The target was a bacterial addiction module antitoxin.

Target sequence: MTAPSKTFDFQDRDNLLRDPEQASIYLAECLEDGDMELFQEALRNVAKAQIGGVRAVAEQAHLSRENLYRALSKNGKPQLETVSKMLSALGLKFTVTPAHR

Starting nanobody, numbered sequentially along the chain: DVQLVESGGGLVQPGGSLRLSCAASGFTFDDADVGWFRQAPGKEREFIGAIDPGGVLTWYAYSEKGRFTISRDNSKNTLYLQMNSLRPEDTAVYYCAAREEGERTGDTTRYWGQGTLVTVSS

In silico complex, binder last:
């Protein structure tokens, strides 16, 4: 093991994304660009940050790990139901708000 | 073989700017967090910041939010560090690093560059 850092490190991303409020902000920023590939990658990163990684999220969501990761890849096109199941496993949900509030 | 090759270091005056580059090969750059560390003489290596594979999320250890900016260009397998308003205490060897995670597990692998020297003289 290399000498540990006493400050932030790569692992600090994982800590940030384990907080559902921070994860929701991150995911929402990706959605505002309208880039679904970016959103899917962000969702994969949130899943990877969780305790137990993508495996644990897939088990919670009752989804195959391989299919989940492939659907969330840059070229994947997951069904809305799949995304909803992943969000639920992460403690999140979709909401719909008016564009003019 | 994995390679991370930093460039762009050199001598710069206080208040100046410098852009470091890190060319990556030998691993799937697009799936990795990448980031920068530095080590000043007589000090431990310290984390500067990193950027996620998609380039959406950056996180920094010491936030002078107008001074250092991390970016990446996945089409060129290149990581960048833009440094502005440089100070003599920024003098250090700057290292590029990558964290590659397994798709199915939380397993990680870290790769290191050899470093590029930045000297800020007062």
């Amino acid at each position: 093991m290399t000498a540990p850092s006493k400050t932030f490190d790569f692992q600090d991303r994982d800590n940030l994304l384990r907080d559902p409020e921070q994860a929701s902000i991150y995911l929402a920023e990706c959605l505002e660009d309208g880039d679904m590939e970016l959103f899917q990658e962000a969702l994969r990163n949130v899943a990877k940050a969780q305790i137990g990684g993508v495996r644990a999220v897939a088990e919670q969501a009752h989804l195959s790990r391989e299919n989940l990761y492939r659907a969330l890849s840059k070229n994947g096109k997951p069904q809305l139901e799949t995304v909803s199941k992943m969000l639920s496993a992460l403690g999140l949900k979709f909401t719909v708000t008016p564009a003019h509030r | 073989d994995v390679q991370l090759v930093e460039s762009g270091g050199g001598l710069v005056q206080p208040g100046g700017s410098l852009r470091l580059s890190c060319a990556a090969s030998g691993f799937t750059f697009d799936d990795a967090d990448v980031g920068w560390f530095r080590q000043a003489p007589g000090k431990e290596r310290e984390f500067i910041g990193a950027i996620d594979p998609g380039g959406v999320l950056t996180w920094y250890a010491y936030s002078e939010k107008g001074r250092f900016t991390i970016s990446r260009d996945n089409s060129k397998n290149t990581l960048y560090l833009q440094m502005n308003s440089l100070r003599p205490e920024d003098t250090a060897v700057y290292y590029c690093a990558a964290r590659e995670e397994g798709e199915r597990t939380g397993d990680t692998t870290r790769y290191w560059g050899q470093g590029t020297l930045v000297t800020v003289s007062s």

All structures and binding effects described here were predicted by computation rather than measured.

Seemingly, the D33M candidate had lower predicted affinity than the starting design, which served as the first template. In CDR1, D33 had rested against target F10 and R13 and formed a salt bridge with the latter. The methionine candidate could not be placed reliably on the target, so loss of the charge pair was a likely but unconfirmed cause.

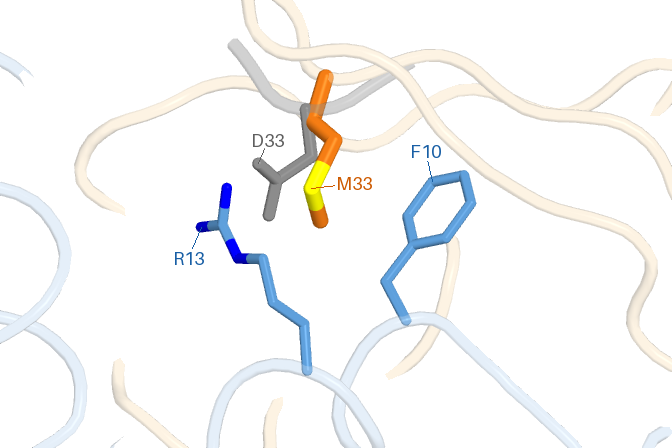
D33M beside target F10 and R13, with the old side chain in gray, the new one in orange and target residues in blue. In every panel, a dashed line is a polar contact in that particular model; the text goes by what most predictions agree on, which may be fewer bonds.

The binder bearing W59F underperformed the template in the predictions. W59, in CDR2, had hydrogen-bonded to the backbone of target D9 and lain against target F10 and R13. No dependable binding mode emerged for the candidate, but phenylalanine's smaller ring and lack of an indole NH suggested that aromatic character alone was not enough.

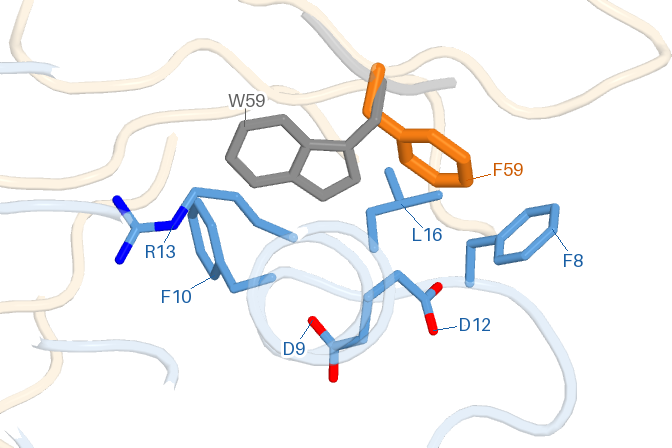
W59F laid onto the earlier design's pose, with target F8, D9, F10, D12, R13 and L16.

In comparison to the template, the binder carrying L57I showed a loss of predicted affinity. L57 of CDR2 had nestled among target R13, L17 and Y26. The new complex was too uncertain to interpret. Since isoleucine is similarly hydrophobic but branches nearer the backbone, shape probably mattered here.

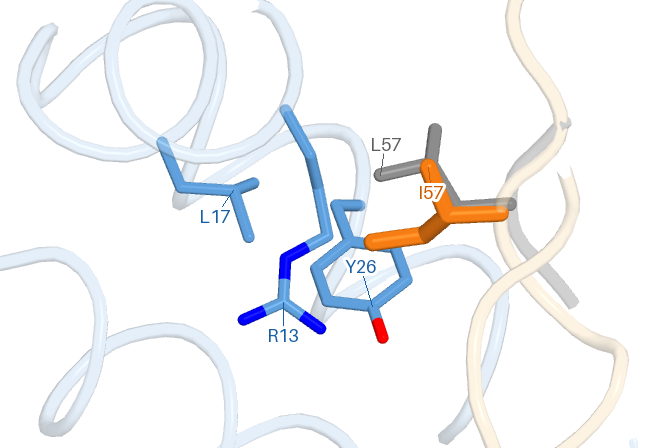
L57I laid onto the earlier design's pose, with target R13, L17 and Y26.

Entry note: the G54I candidate was predicted to bind more tightly than the template. G54, in CDR2, had only grazed target L38 and E41, whereas isoleucine packed against both and reached target Y26 and A42. Nearby, binder D52, V56 and W59 picked up contacts with target Y26, E29 and L16, respectively, while a few others lapsed, including that of binder V56 with target L38. The added side chain apparently covered a largely nonpolar helical patch that glycine had left open. This candidate became the template.

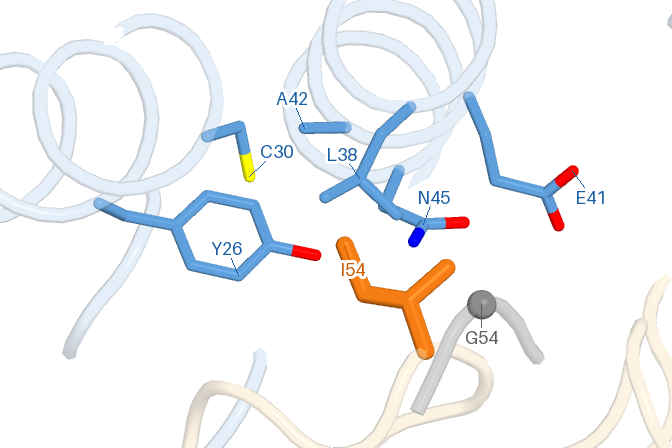
G54I among target Y26, C30, L38, E41, A42 and N45.

The W59M+R99I candidate appeared to have far lower computed affinity than the template. W59 had contacted target F10, D12, R13 and L16, while R99 of CDR3 had lain against target F8 and F10 and paired with target D14. The candidate had no trustworthy pose. Losing the broad ring, the salt bridge or both could have been responsible.

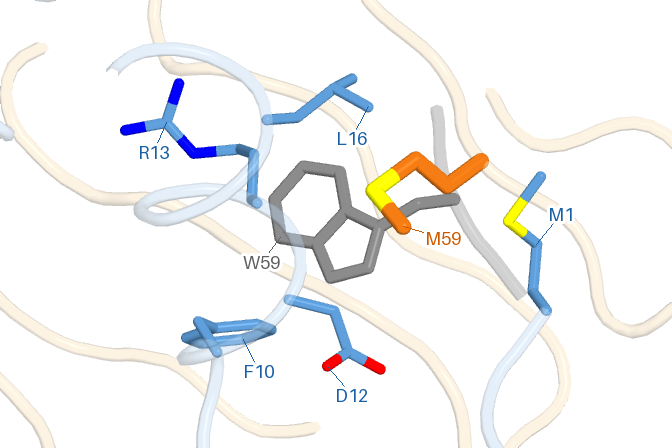
W59M with target M1, F10, D12, R13 and L16.

The binder bearing A50D fell far short of the template in predicted binding. The methyl group of A50, in CDR2, had sat against target F10. Although the new contacts could not be established, pressing a larger, charged group against that ring would plausibly have cost both space and hydration.

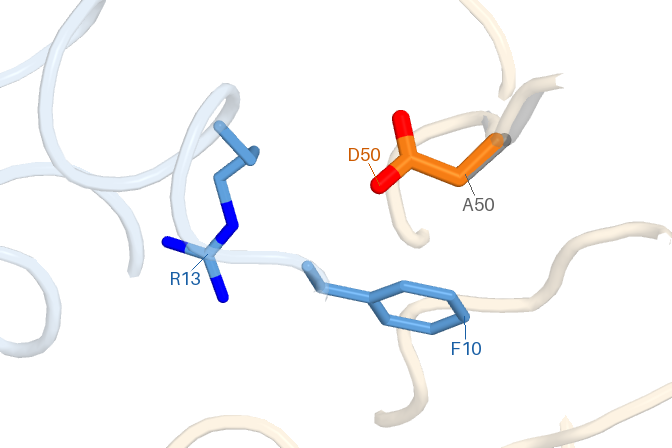
A50D laid onto the earlier design's pose, with target F10 and R13.

Relative to the template, the binder carrying D52N showed a large loss of modelled affinity. D52 of CDR2 had touched target Y26 and hydrogen-bonded to it. Asparagine is nearly the same size, yet no convincing complex was obtained. The tyrosine hydroxyl may have needed the stronger acceptor that a carboxylate provides.

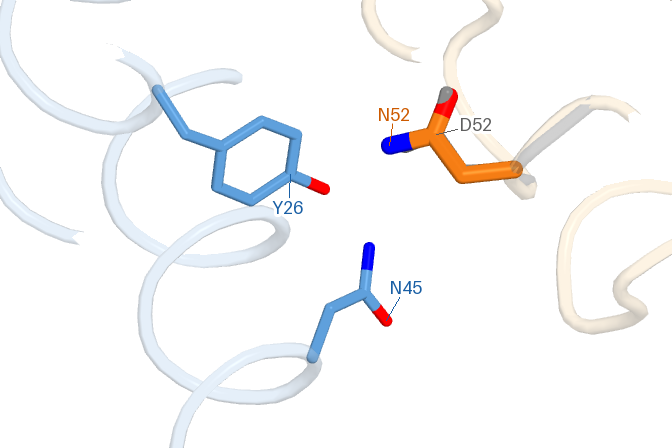
D52N laid onto the earlier design's pose, with target Y26 and N45.

Entry note: the G35M candidate was predicted to bind much less tightly than the template. G35, in CDR1, had lain just within reach of target F10, and the candidate's placement was uncertain. Unlike the glycine at binder position 54, this one probably left room that the target itself needed, so a methionine would have crowded the F10 ring.

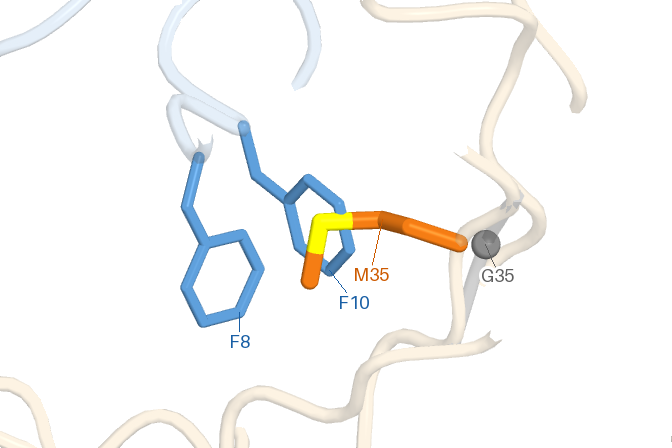
G35M laid onto the earlier design's pose, with target F8 and F10.

Seemingly, the V56I candidate had about the same predicted affinity as the template. Either side chain at this CDR2 position leaned on target Y26 and E29, and elsewhere binder A97 gained contact with target F10. The extra carbon found no new partner, and the template kept valine.

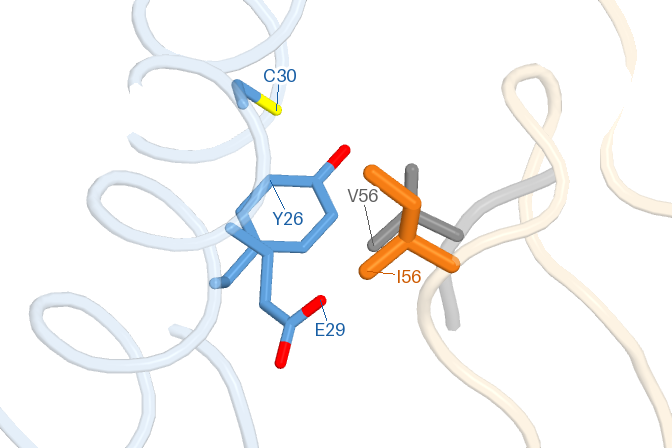
V56I beside target Y26, E29 and C30.

The binder bearing D30I underperformed the template in computed binding. D30 of CDR1 had formed a salt bridge with K74 in a target loop, whereas isoleucine made no lasting contact. The substitution appeared to give up a useful charge pair for nothing in return.

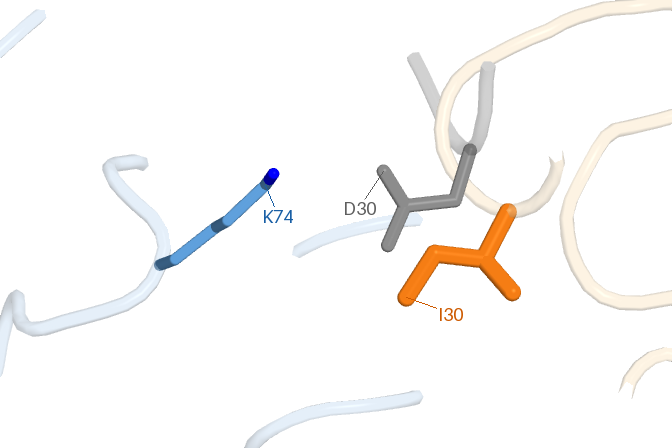
D30I with target K74.

In comparison to the template, the binder carrying E101I showed a gain in predicted affinity. E101, in CDR3, had formed a salt bridge with target R13 but also sat near the negatively charged target D14. Isoleucine kept the existing packing against target K48 and added a backbone hydrogen bond to it. Elsewhere, binder F47 gained contacts with target F8 and D9, and binder W59 regained its bond to the D9 backbone, although binder F37 and A97 lost touch with F8. An unfavorable approach of binder D31 to target E41 also disappeared. Less repulsion and better seating may together have outweighed the lost salt bridge. E101I was carried forward.

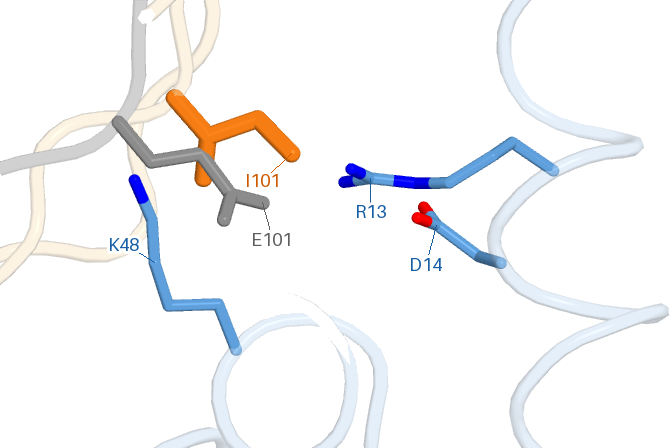
E101I with target R13, D14 and K48.

Entry note: the E103Y+R110T candidate was predicted to bind more tightly than the template. Both positions lay in CDR3. E103 had paired with target R44, while tyrosine spread across target R44, K48, V54, Y69, L72 and S73 and hydrogen-bonded to the backbones of Y69 and S73. R110 had paired with target D9 and pressed against target F10, but threonine merely brushed F10. Binder D31 also gained a salt bridge to target K48, and binder R104 a backbone hydrogen bond to target Y69. The wider packing offered a plausible explanation, though neither substitution was tested alone. Both entered the template.

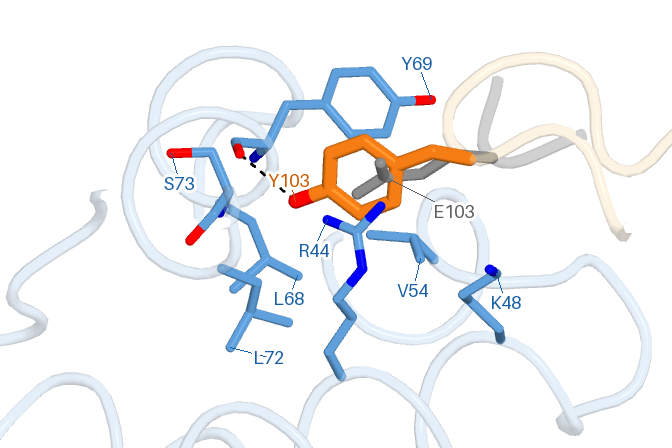
E103Y among target R44, K48, V54, L68, Y69, L72 and S73.

The V56T+T110Y candidate seemed to have lower modelled affinity than the template. V56 had packed against target Y26, E29 and C30, whereas the more polar threonine only skimmed the first two. Y110 reached target T7 and F8, but binder D31 lost its salt bridge to target K48. Poorer nonpolar packing in CDR2, added bulk in CDR3 or both might have caused the decline.

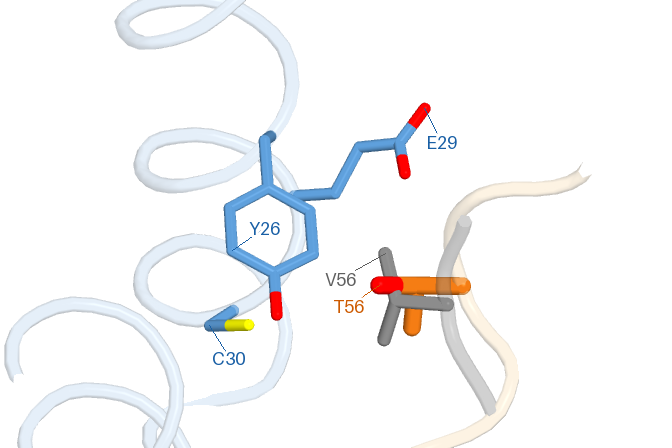
V56T beside target Y26, E29 and C30.

The binder bearing D33V+T110W performed far worse than the template in the predictions. V33 touched target F10 and R13 but could not keep the salt bridge to R13, while W110 settled against target F10 and Q11. Binder D31, L57 and W59 lost their contacts with target K48, R13 and F10, respectively. The missing charge fitted the D33M result, although the bulky tryptophan may also have disturbed the interface.

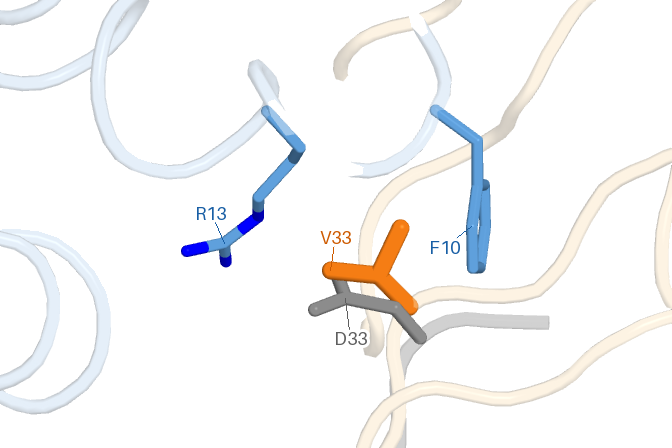
D33V with target F10 and R13.

Compared with the template, the binder carrying Y103L showed a gain in expected affinity. Leucine retained the packing against target R44, K48, Y69 and L72, while giving up target V54 and S73 and the tyrosine's hydrogen bonds. The contacts alone did not explain the gain. A compact aliphatic group perhaps fitted more easily among target Y69, L72 and the hydrocarbon stems of the basic residues. This candidate became the template.

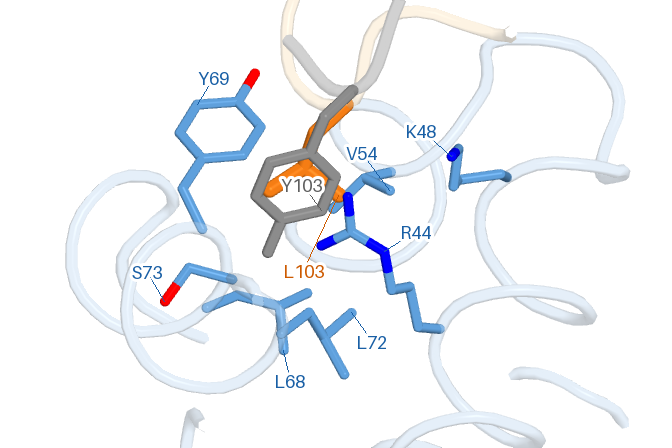
Y103L among target R44, K48, V54, L68, Y69, L72 and S73.

Entry note: the R99F candidate was computed to bind less tightly than the template. R99 had lain against target F10, hydrogen-bonded to its backbone and formed a salt bridge with target D14. Phenylalanine offered only packing, against target F8 and F10, and binder D30 lost its backbone hydrogen bond to target K74. Arginine's polar contacts were apparently worth the cost of sitting near the positively charged target R13.

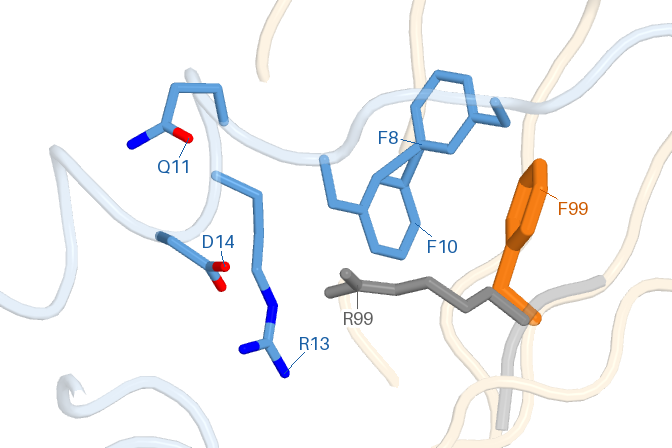
R99F with target F8, F10, Q11, R13 and D14.

Seemingly, the R104F candidate's predicted affinity was lower than the template's. R104 of CDR3 had paired with target E66 while resting on target Y69. Phenylalanine preserved only the Y69 contact, which pointed to the salt bridge as the useful difference.

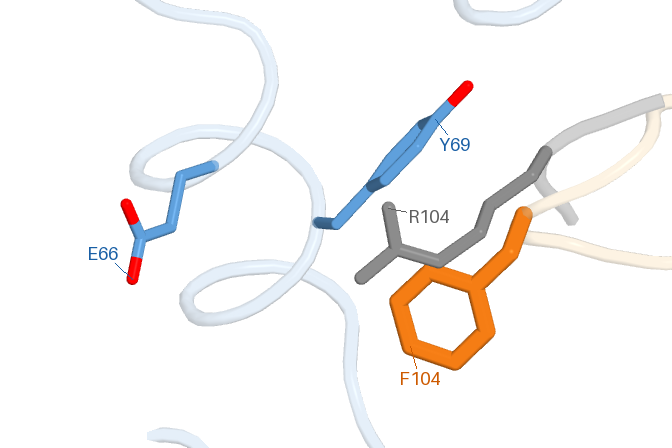
R104F beside target E66 and Y69.

The binder bearing D33Y underperformed the template in modelled binding. Tyrosine still touched target F10, but the salt bridge to target R13 was gone and the binder shifted on the target. Binder D30 lost its backbone bond to target K74, and binder F47 and L57 drew away from target D9 and R13, respectively. As with methionine and valine, the result suggested that this position needed a small acidic residue.

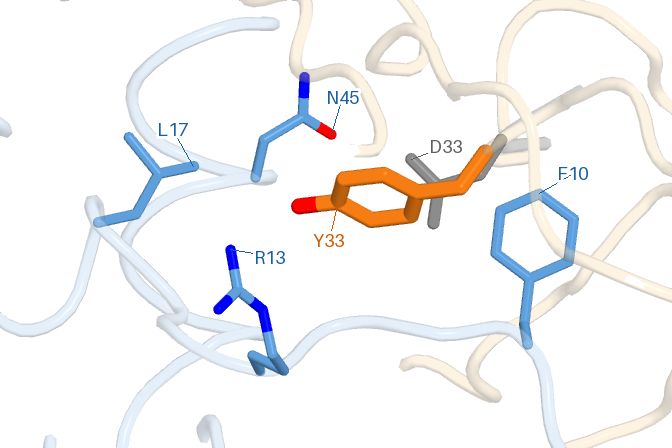
D33Y with target F10, R13, L17 and N45.

In comparison to the template, the binder carrying R99E showed a loss of predicted affinity. Glutamate stayed against target F10 but made neither the hydrogen bond to its backbone nor the salt bridge to target D14. The reversed charge did not pair with target R13 either, so it probably sacrificed arginine's interactions without replacing them.

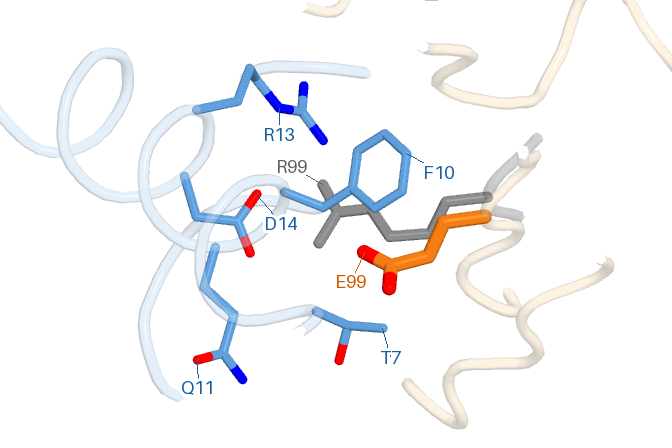
R99E with target T7, F10, Q11, R13 and D14.

The best design overall was the Y103L candidate, which differed from the start by G54I+E101I+E103L+R110T. It ranked far above the start in predicted binding, and its interface was modelled with confidence.

Final sequence: DVQLVESGGGLVQPGGSLRLSCAASGFTFDDADVGWFRQAPGKEREFIGAIDPIGVLTWYAYSEKGRFTISRDNSKNTLYLQMNSLRPEDTAVYYCAAREIGLRTGDTTTYWGQGTLVTVSS

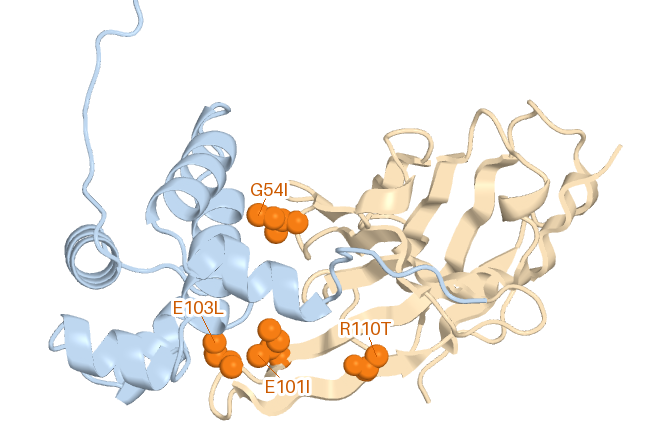
The whole final complex, with the target in pale blue, the binder in pale orange and the side chains that differ from the start as orange spheres.

The predictions favored a binder that enclosed target F10 with F37, A50, W59, A97 and R99, leaving room for the ring with glycine at 35 and alanine at 50. Beside that pocket, they favored matched charges, with binder D33 facing target R13 and binder R99 facing target D14. Around target Y26, the preferred binder residues were aspartate at 52 for the hydrogen bond, isoleucine at 54, valine or isoleucine at 56 and leucine at 57. Aliphatic side chains at binder 101 and 103 suited the surface formed by target R44, K48, Y69 and L72, supported by salt bridges from binder D30 to target K74, binder D31 to target R44 and K48, and binder R104 to target E66.

The predictions disfavored bulk at binder 35, an acid at 50, and hydrophobic replacements for the charged residues at 30, 33, 99 and 104. Even the conservative substitutions D52N, L57I and W59F lowered expected affinity, suggesting that those positions depended on exact shape or hydrogen-bonding chemistry.